# Side-chain requirements for a minibinder to a helix-turn-helix regulator

The target was a helix-turn-helix transcriptional regulator from Sphingobacteriaceae, possibly a single domain of the full protein. Its site was a largely helical, hydrophobic surface bordered by charged residues. All effects on binding reported here, like the structures behind them, were computed and not measured.

Target sequence: MAKKSIPADKEDEELLRRFAARVKALRKAQGFPDYEDFANARGLNRSQYGRYERGVSDIRLTTLLKVIRGLGVTPAEFFSEGFDAPG

Starting binder, 92 residues: MRRRRRRREEDEDDDDDDEDDNLEEIAEAAKEFLSELAEFILKIASSGNGNPSRIEFLKQMFRYIKRQFALELEEEEEEEEEELLRRRLREE

The two are predicted to dock like this:
């Protein structure tokens, strides 16, 4: 990590940012420019899903599984892009 | 979620169709997800398709997710134990 060291919670924040970016990229790839329309179409809670796309919620098992399923990818496909080292 | 939408009056004979939210199914799905992620990381490490910092970052993601799943499953187990205790006290 090139940035100065900070508490472990900050490392979690970077992970959540990358997770959020990947979710957003996959949503757009499915032709949904609006995250609320995507959440509605996939049966996801709009507020909860929006927090994931902003990187402000810890990952919960039940929500993660619904999101990955809604995005139509396997776990391997989900993590295949967007998790490169930050600069 | 079936529980928040289902009303007992309309689903009286529906005999608890909560399969997708069953604790055992959730725990099994968690194990499968983590196993698949670990396999993916090992393939990248062994194949040379990823540089060390990408592999390190993915390992951090794996540890974070594993921790979150463990906490969530522990919470569900505690709720189940509380419900079982509540039933036994009522039956006593």
């Amino acid at each position: 990590m090139a940035k100065k060291s900070i508490p472990a919670d900050k490392e979690d924040e970077e992970l959540l940012r990358r997770f959020a970016a990947r979710v957003k990229a996959l949503r757009k790839a499915q032709g949904f420019p609006d995250y609320e329309d995507f959440a509605n179409a996939r049966g996801l809670n709009r507020s909860q899903y929006g927090r994931y796309e902003r990187g402000v919620s810890d990952i919960r098992l039940t929500t993660l599984l619904k999101v990955i399923r809604g995005l139509g990818v396997t776990p391997a496909e989900f993590f295949s892009e967007g998790f490169d080292a930050p600069g | 979620m079936r529980r928040r939408r289902r009303r007992r009056e309309e689903d009286e004979d529906d005999d608890d169709d909560d399969e997708d939210d069953n604790l055992e199914e959730i725990a099994e799905a968690a194990k499968e997800f983590l196993s698949e992620l670990a396999e993916f990381i090992l393939k990248i490490a062994s194949s040379g398709n990823g540089n060390p910092s990408r592999i390190e970052f993915l390992k951090q993601m794996f540890r974070y997710i594993k921790r979150q799943f463990a906490l969530e499953l522990e919470e569900e187990e505690e709720e189940e134990e509380e419900e079982l205790l509540r039933r036994r006290l009522r039956e006593e």

The binder's second and third helices lay across target L15, L61, L64, L65, P75, F79 and F83, with target D12, R60 and D84 among the charged neighbours. Each variant was compared with the parent sequence, meaning the best design up to that point. Mutated positions always belong to the binder.

## 1. A30→W and E36→V

In the second helix, A30 touched target L61 and E36 touched target P75. The pair was predicted to weaken binding. W30 still met L61 and V36 added target A76, but the binder moved and L37 left target F79. Tryptophan may have been too bulky for the space alanine had occupied.

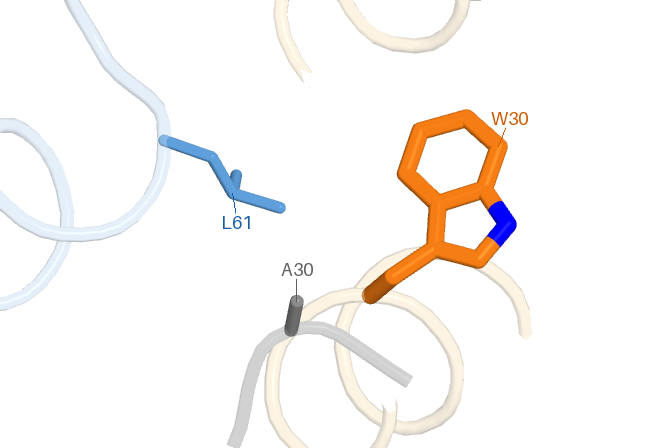
A30→W beside target L61, with the old side chain gray, the new one orange and target residues blue. Only one of the repeated predictions is pictured each time, with dashes for its possible hydrogen bonds; a bond that most other predictions lack is treated as absent in the text.

## 2. L37→K and R67→E

L37 rested on target F79, while R67, in the third helix, formed a salt bridge with target D12. Relative to the parent sequence, predicted affinity fell sharply. No reliable binding arrangement emerged. Either mutation could have been responsible, since one brought charge to a hydrophobic contact and the other set acid against acid.

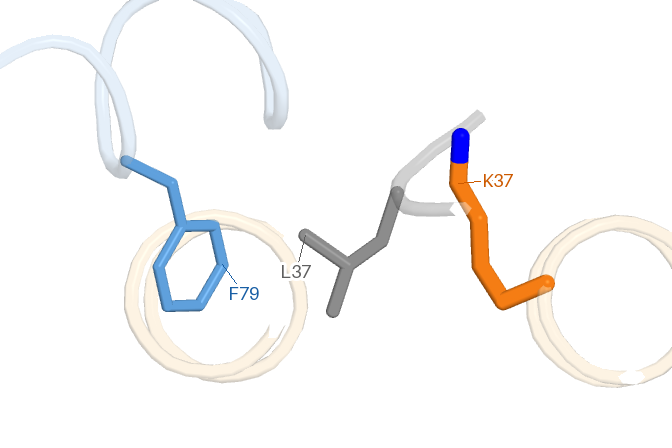
L37→K near target F79, with the variant overlaid on the parent's pose.

## 3. F33→A and L37→V

F33 spanned target L64, L65, I68, P75 and F79, the last shared with L37. The mutated binder was expected to bind less readily. A33 reached only L65, and V37 scarcely grazed F79. Shortening both side chains probably left the hydrophobic patch underfilled.

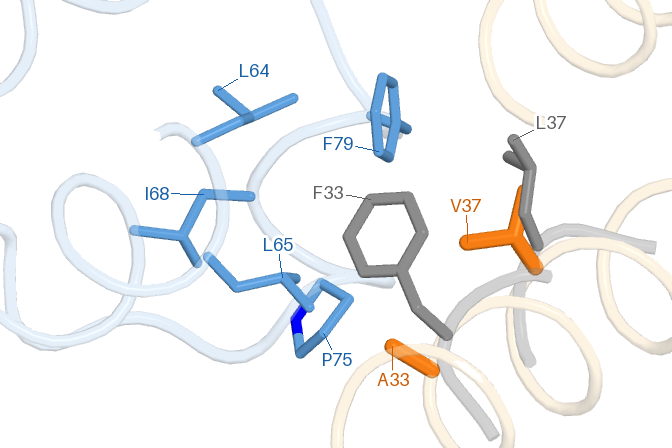
F33→A and L37→V with target L64, L65, I68, P75 and F79.

## 4. A30→F and F69→V

A30 and the third helix's F69 both touched target L61, and F69 also met target L64. The prediction was for weaker binding. F30 added target T62 and L65, whereas V69 lost L64. The wider reach at position 30 thus brought no net benefit in this pairing.

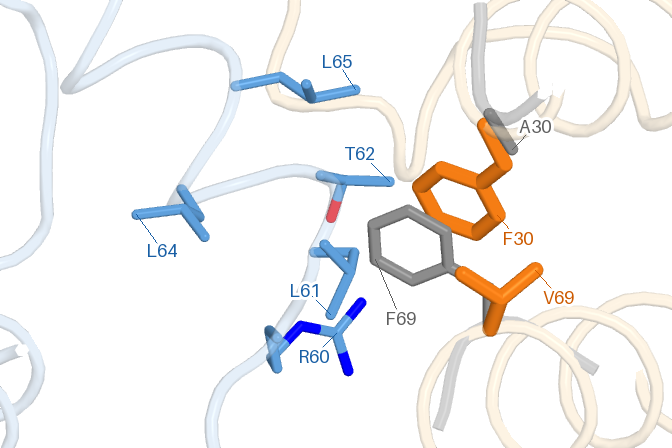
A30→F and F69→V with target R60, L61, T62, L64 and L65.

## 5. F33→V and F69→I

Both phenylalanines contacted target L64, with F33 extending to target P75 and F79. Computed affinity stayed near the parent's baseline, and the mutations were not kept. The binder resettled with V33 against target L61, L64 and F79, and I69 against L61. A new salt bridge from binder E32 to target R69 may have helped offset the smaller side chains.

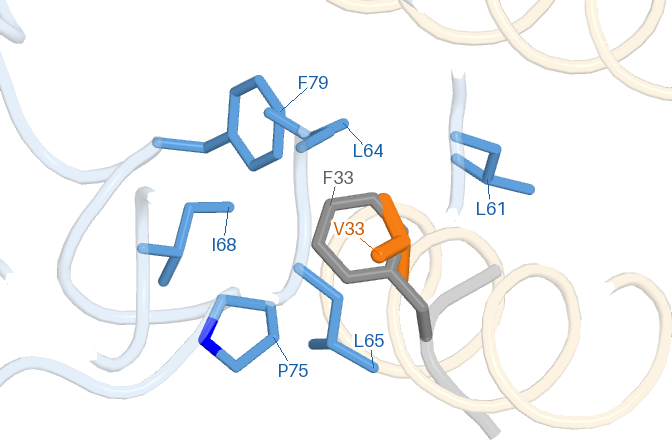
F33→V among target L61, L64, L65, I68, P75 and F79.

## 6. A30→L, F40→H and Q60→E

A30 met target L61, Q60 met target L15, and F40, further along the second helix, covered target A76, F79 and S80. This variant was modelled as binding less readily. L30 gained no partner, H40 lost F79, and E60 lay near target E11. Lost hydrophobic contact and charge repulsion were both plausible causes.

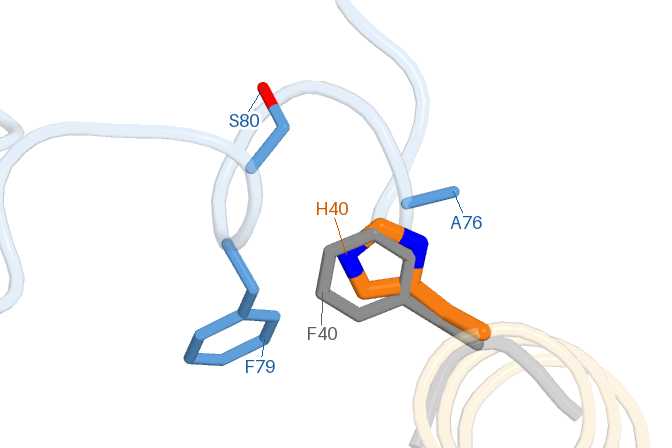
F40→H beside target A76, F79 and S80.

## 7. F40→W, E72→D and L73→Q

F40 covered target A76, F79 and S80. In the third helix, E72 bridged to target R60 and hydrogen-bonded to target L61 and T62, while L73 touched L61. Predicted binding was essentially unchanged, so the parent sequence stood. W40 only brushed F79 and Q73 had no lasting partner, but D72 retained R60 and T62. The repositioned binder brought F33 and L34 onto L61, perhaps compensating.

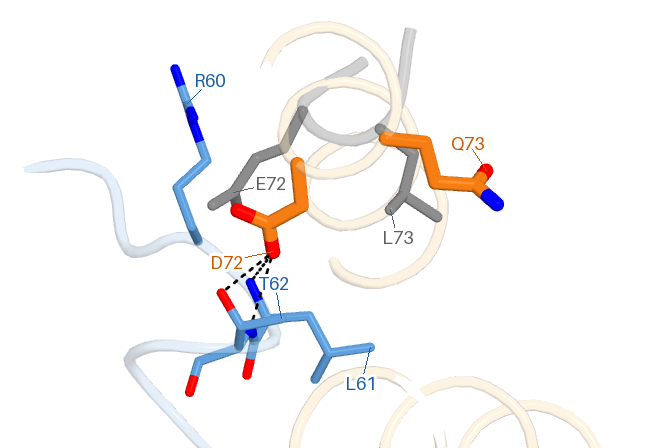
E72→D and L73→Q beside target R60, L61 and T62.

## 8. F40→A and Y64→I

F40 lay over target F79 and its neighbours. Y64, in the third helix, contacted target D12, L15 and L16 and hydrogen-bonded to target D58 and the I59 backbone. Against the parent sequence, computed affinity dropped steeply. The complex could not be modelled with confidence. Alanine offers little hydrophobic surface and isoleucine no side-chain hydrogen bonds, so both may have contributed.

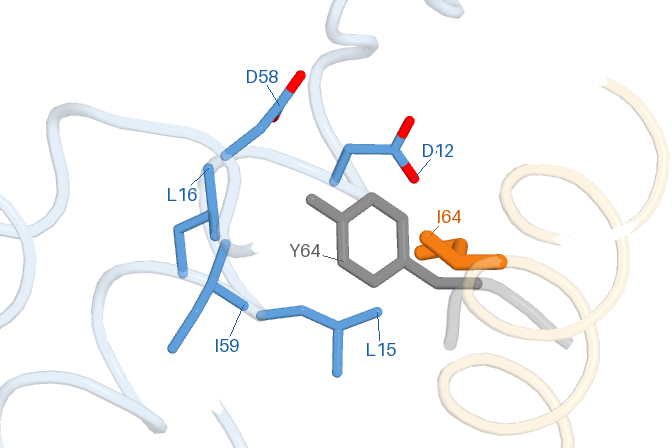
Y64→I with target D12, L15, L16, D58 and I59.

## 9. F40→Y and Q68→P

F40 sat against target A76, F79 and S80, and Q68 against target D58. The resulting binder was predicted to bind far less readily. Its placement was uncertain. Proline probably disrupted the third helix, although a cost from the tyrosine hydroxyl could not be excluded.

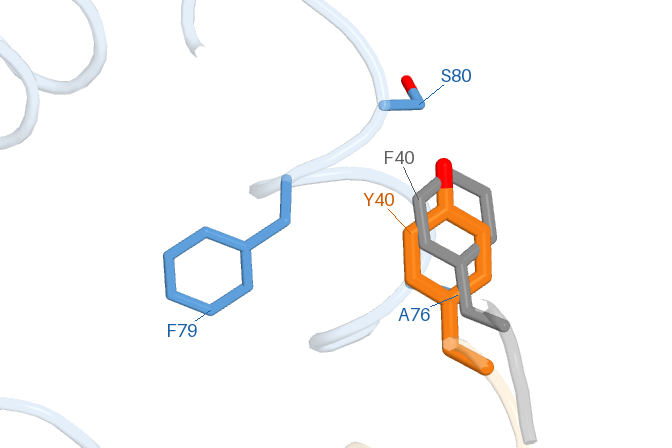
F40→Y near target A76, F79 and S80.

## 10. E36→Q, L58→A and F69→L

E36 touched target P75, F69 touched target L61 and L64, and L58, in the third helix, met target F79 and F83. Together the mutations were expected to weaken binding. No dependable complex was obtained. Removing leucine from the aromatic pair was a plausible cause, though it was not tested alone.

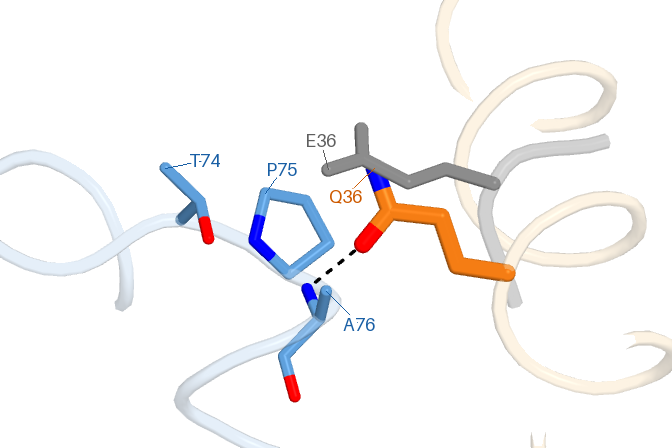
E36→Q beside target T74, P75 and A76.

## 11. F33→G and L37→K

F33 and L37, one helical turn apart, shared target F79. Predicted affinity fell far below that of the parent sequence. The model found no convincing placement. Glycine removes the side chain and destabilizes helices, while lysine again brought charge toward F79, so the second helix probably lost its hydrophobic footing.

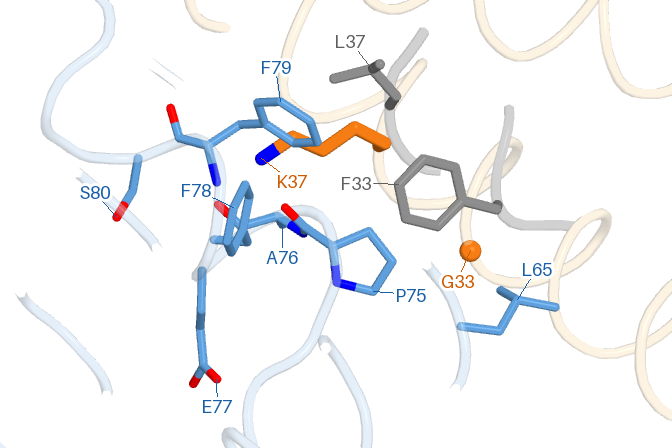
F33→G and L37→K overlaid on the parent's pose, with target L65 and P75 through S80.

## 12. F33→D and F40→E

These phenylalanines covered the patch running from target L64 to F79 and S80. The variant was computed to bind less readily. Its position on the target was unresolved. Burying carboxylates against nonpolar side chains is costly, which likely explained the decline.

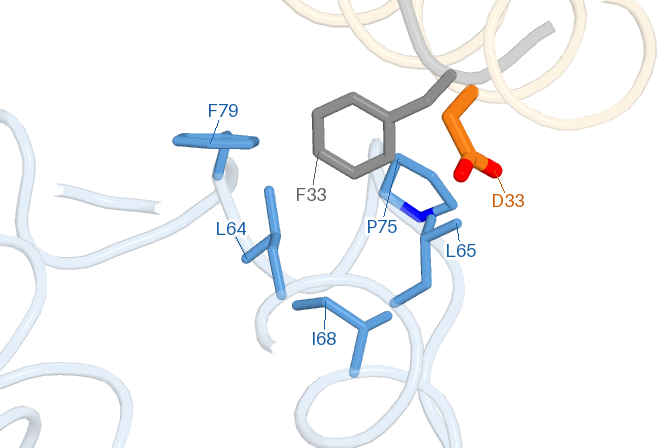
F33→D overlaid on the parent's pose, with target L64, L65, I68, P75 and F79.

## 13. R54→K and F57→I

Early in the third helix, R54 bridged to target D84 and hydrogen-bonded to the target S80 backbone, while F57 contacted target E14, L15, R18 and F83. The pair was predicted to strengthen binding and entered the parent sequence. K54 bonded to the backbones of target S80 and G82, and I57 lay against R18, F83 and D84. Both may have fitted this loop better, although binder E72 lost its hydrogen bonds to target T62.

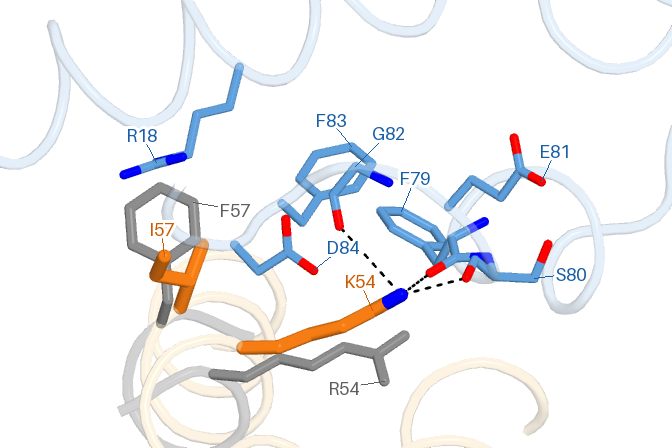
R54→K and F57→I with target R18 and F79 through D84.

## 14. I57→V and Q60→P

I57 contacted target R18, F83 and D84, and Q60 contacted target E11 and L15. With the new parent as the baseline, predicted affinity was much lower. No trustworthy arrangement remained. Proline lacks the amide hydrogen that a helix needs, making it a likelier cause than the modest trimming at position 57.

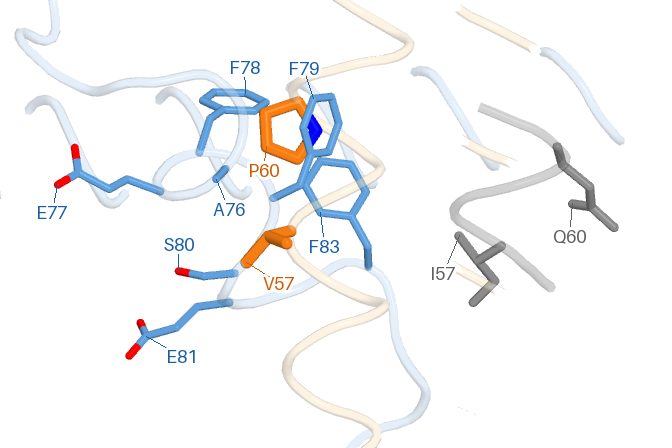
I57→V and Q60→P overlaid on the parent's pose, with target A76 through E81 and F83.

## 15. F33→L, E36→Q and Y64→R

F33 filled the patch around target L64 and L65, E36 touched target P75, and Y64 lay between target D12, L15 and D58. This binder was expected to bind more readily, and it became the parent sequence. In a shifted arrangement, L33 met target L61, L64, L65 and P75, and Q36 hydrogen-bonded to the target A76 backbone. R64 formed a salt bridge with D12 and a hydrogen bond with target S57. Arginine plausibly suited this acidic edge, but the contributions could not be separated, and Q36 had also appeared in the poorer variant 10.

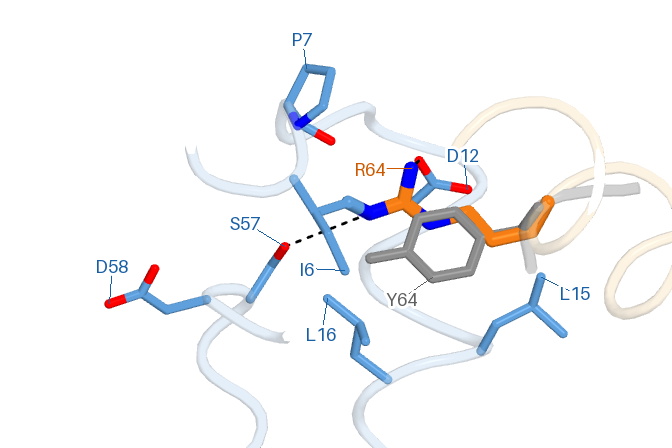
Y64→R with target I6, P7, D12, L15, L16, S57 and D58.

## 16. R6→H, L37→R and E78→Q

R6, in the first helix, had no persistent target contact, E78 in the third just grazed target K4, and L37 rested on target F79. The prediction was for much weaker binding. The binder could not be placed reliably. Because the other positions were peripheral, charge at position 37 was the likeliest cause, consistent with both lysine variants.

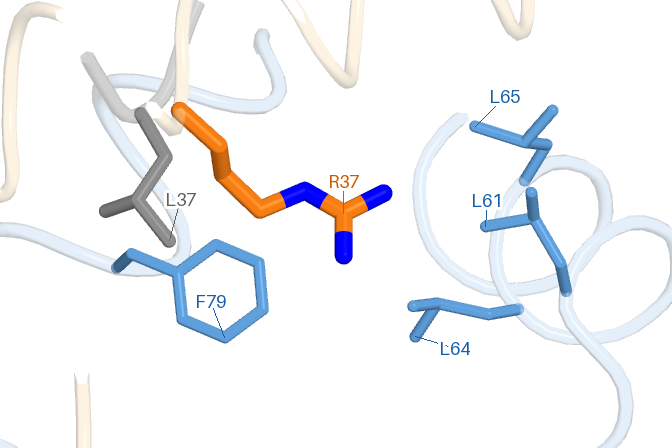
L37→R with target L61, L64, L65 and F79.

## 17. E9→L, E75→D and E78→S

E9, in the first helix, had no stable partner. E75, in the third, touched target K3 and hydrogen-bonded to the backbone of target K4, which E78 brushed. Compared with the parent sequence, modelled affinity decreased. None of the new residues held a contact, and binder R64 and Q68 lost target I6. The shorter side chains may have released the target's N-terminal segment.

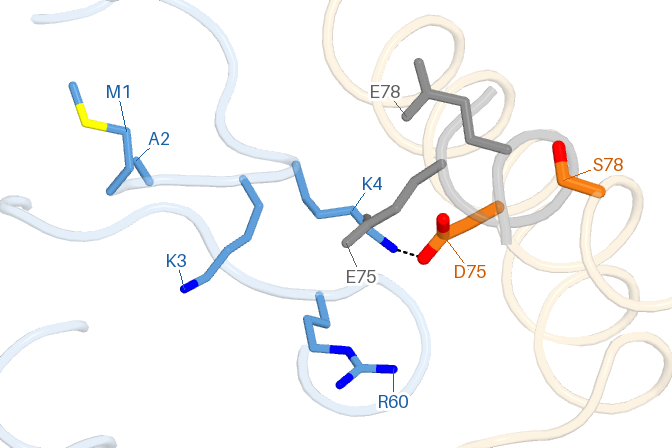
E75→D and E78→S with target M1 through K4 and R60.

## 18. F40→L, M61→F and R90→Y

F40 touched target F79 and S80. In the third helix, M61 lay among target L15, F79 and F83, while R90 had no steady partner. The variant was predicted to bind more readily and was retained. The binder moved, L40 kept the same neighbours, and Y90 remained unengaged. F61 added target R18 and F19, suggesting that its ring filled the pocket more completely, though it was not tested alone.

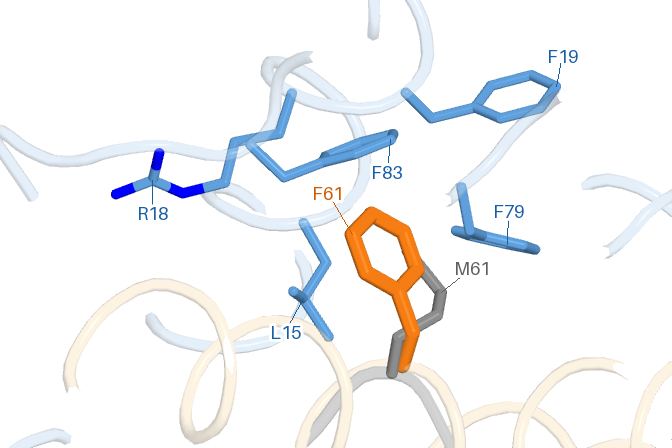
M61→F among target L15, R18, F19, F79 and F83.

## What the predictions favor

Variant 18 was the best design overall, combining its mutations with those of variants 13 and 15. It was predicted to bind far better than the starting binder, with a confidently modelled interface.

Final sequence: MRRRRRRREEDEDDDDDDEDDNLEEIAEAAKELLSQLAELILKIASSGNGNPSKIEILKQFFRRIKRQFALELEEEEEEEEEELLRRRLYEE

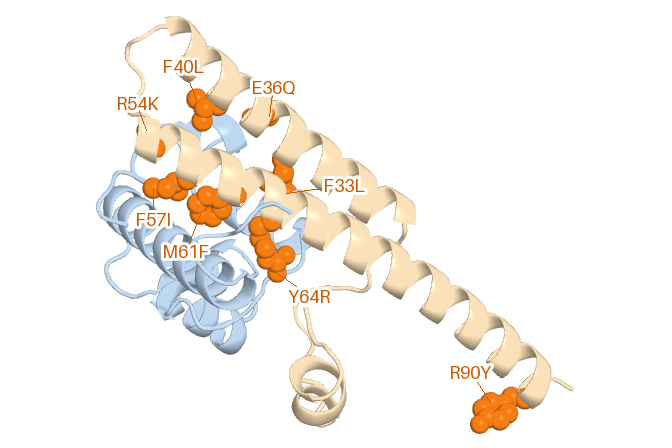
The final complex, with the target pale blue, the binder pale orange and side chains that differ from the start shown as orange spheres.

The predictions favored a hydrophobic core centred on target F79. In the best design, leucines at binder positions 37, 40 and 58 surrounded that residue, L33 covered target L61, L64, L65 and P75, and I57 met target F83. Binder F61 placed an aromatic ring among target L15, F19, F79 and F83, whereas positions 33, 40 and 57 did not need one.

At the rim, the models favored complementary polar groups. Binder R64 and R67 paired with target D12, R64 also reached target D58, and binder E32, E72 and E75 met target R69 or R60. Binder K54 and Q36 donated hydrogen bonds to the target backbone.

The predictions argued against charge at binder positions 33, 37 and 40, glycine or alanine in place of core side chains, bulk at position 30, acids facing target E11 or D12, and proline within the third helix. Because mutations were always made in groups, each of these preferences remained an inference.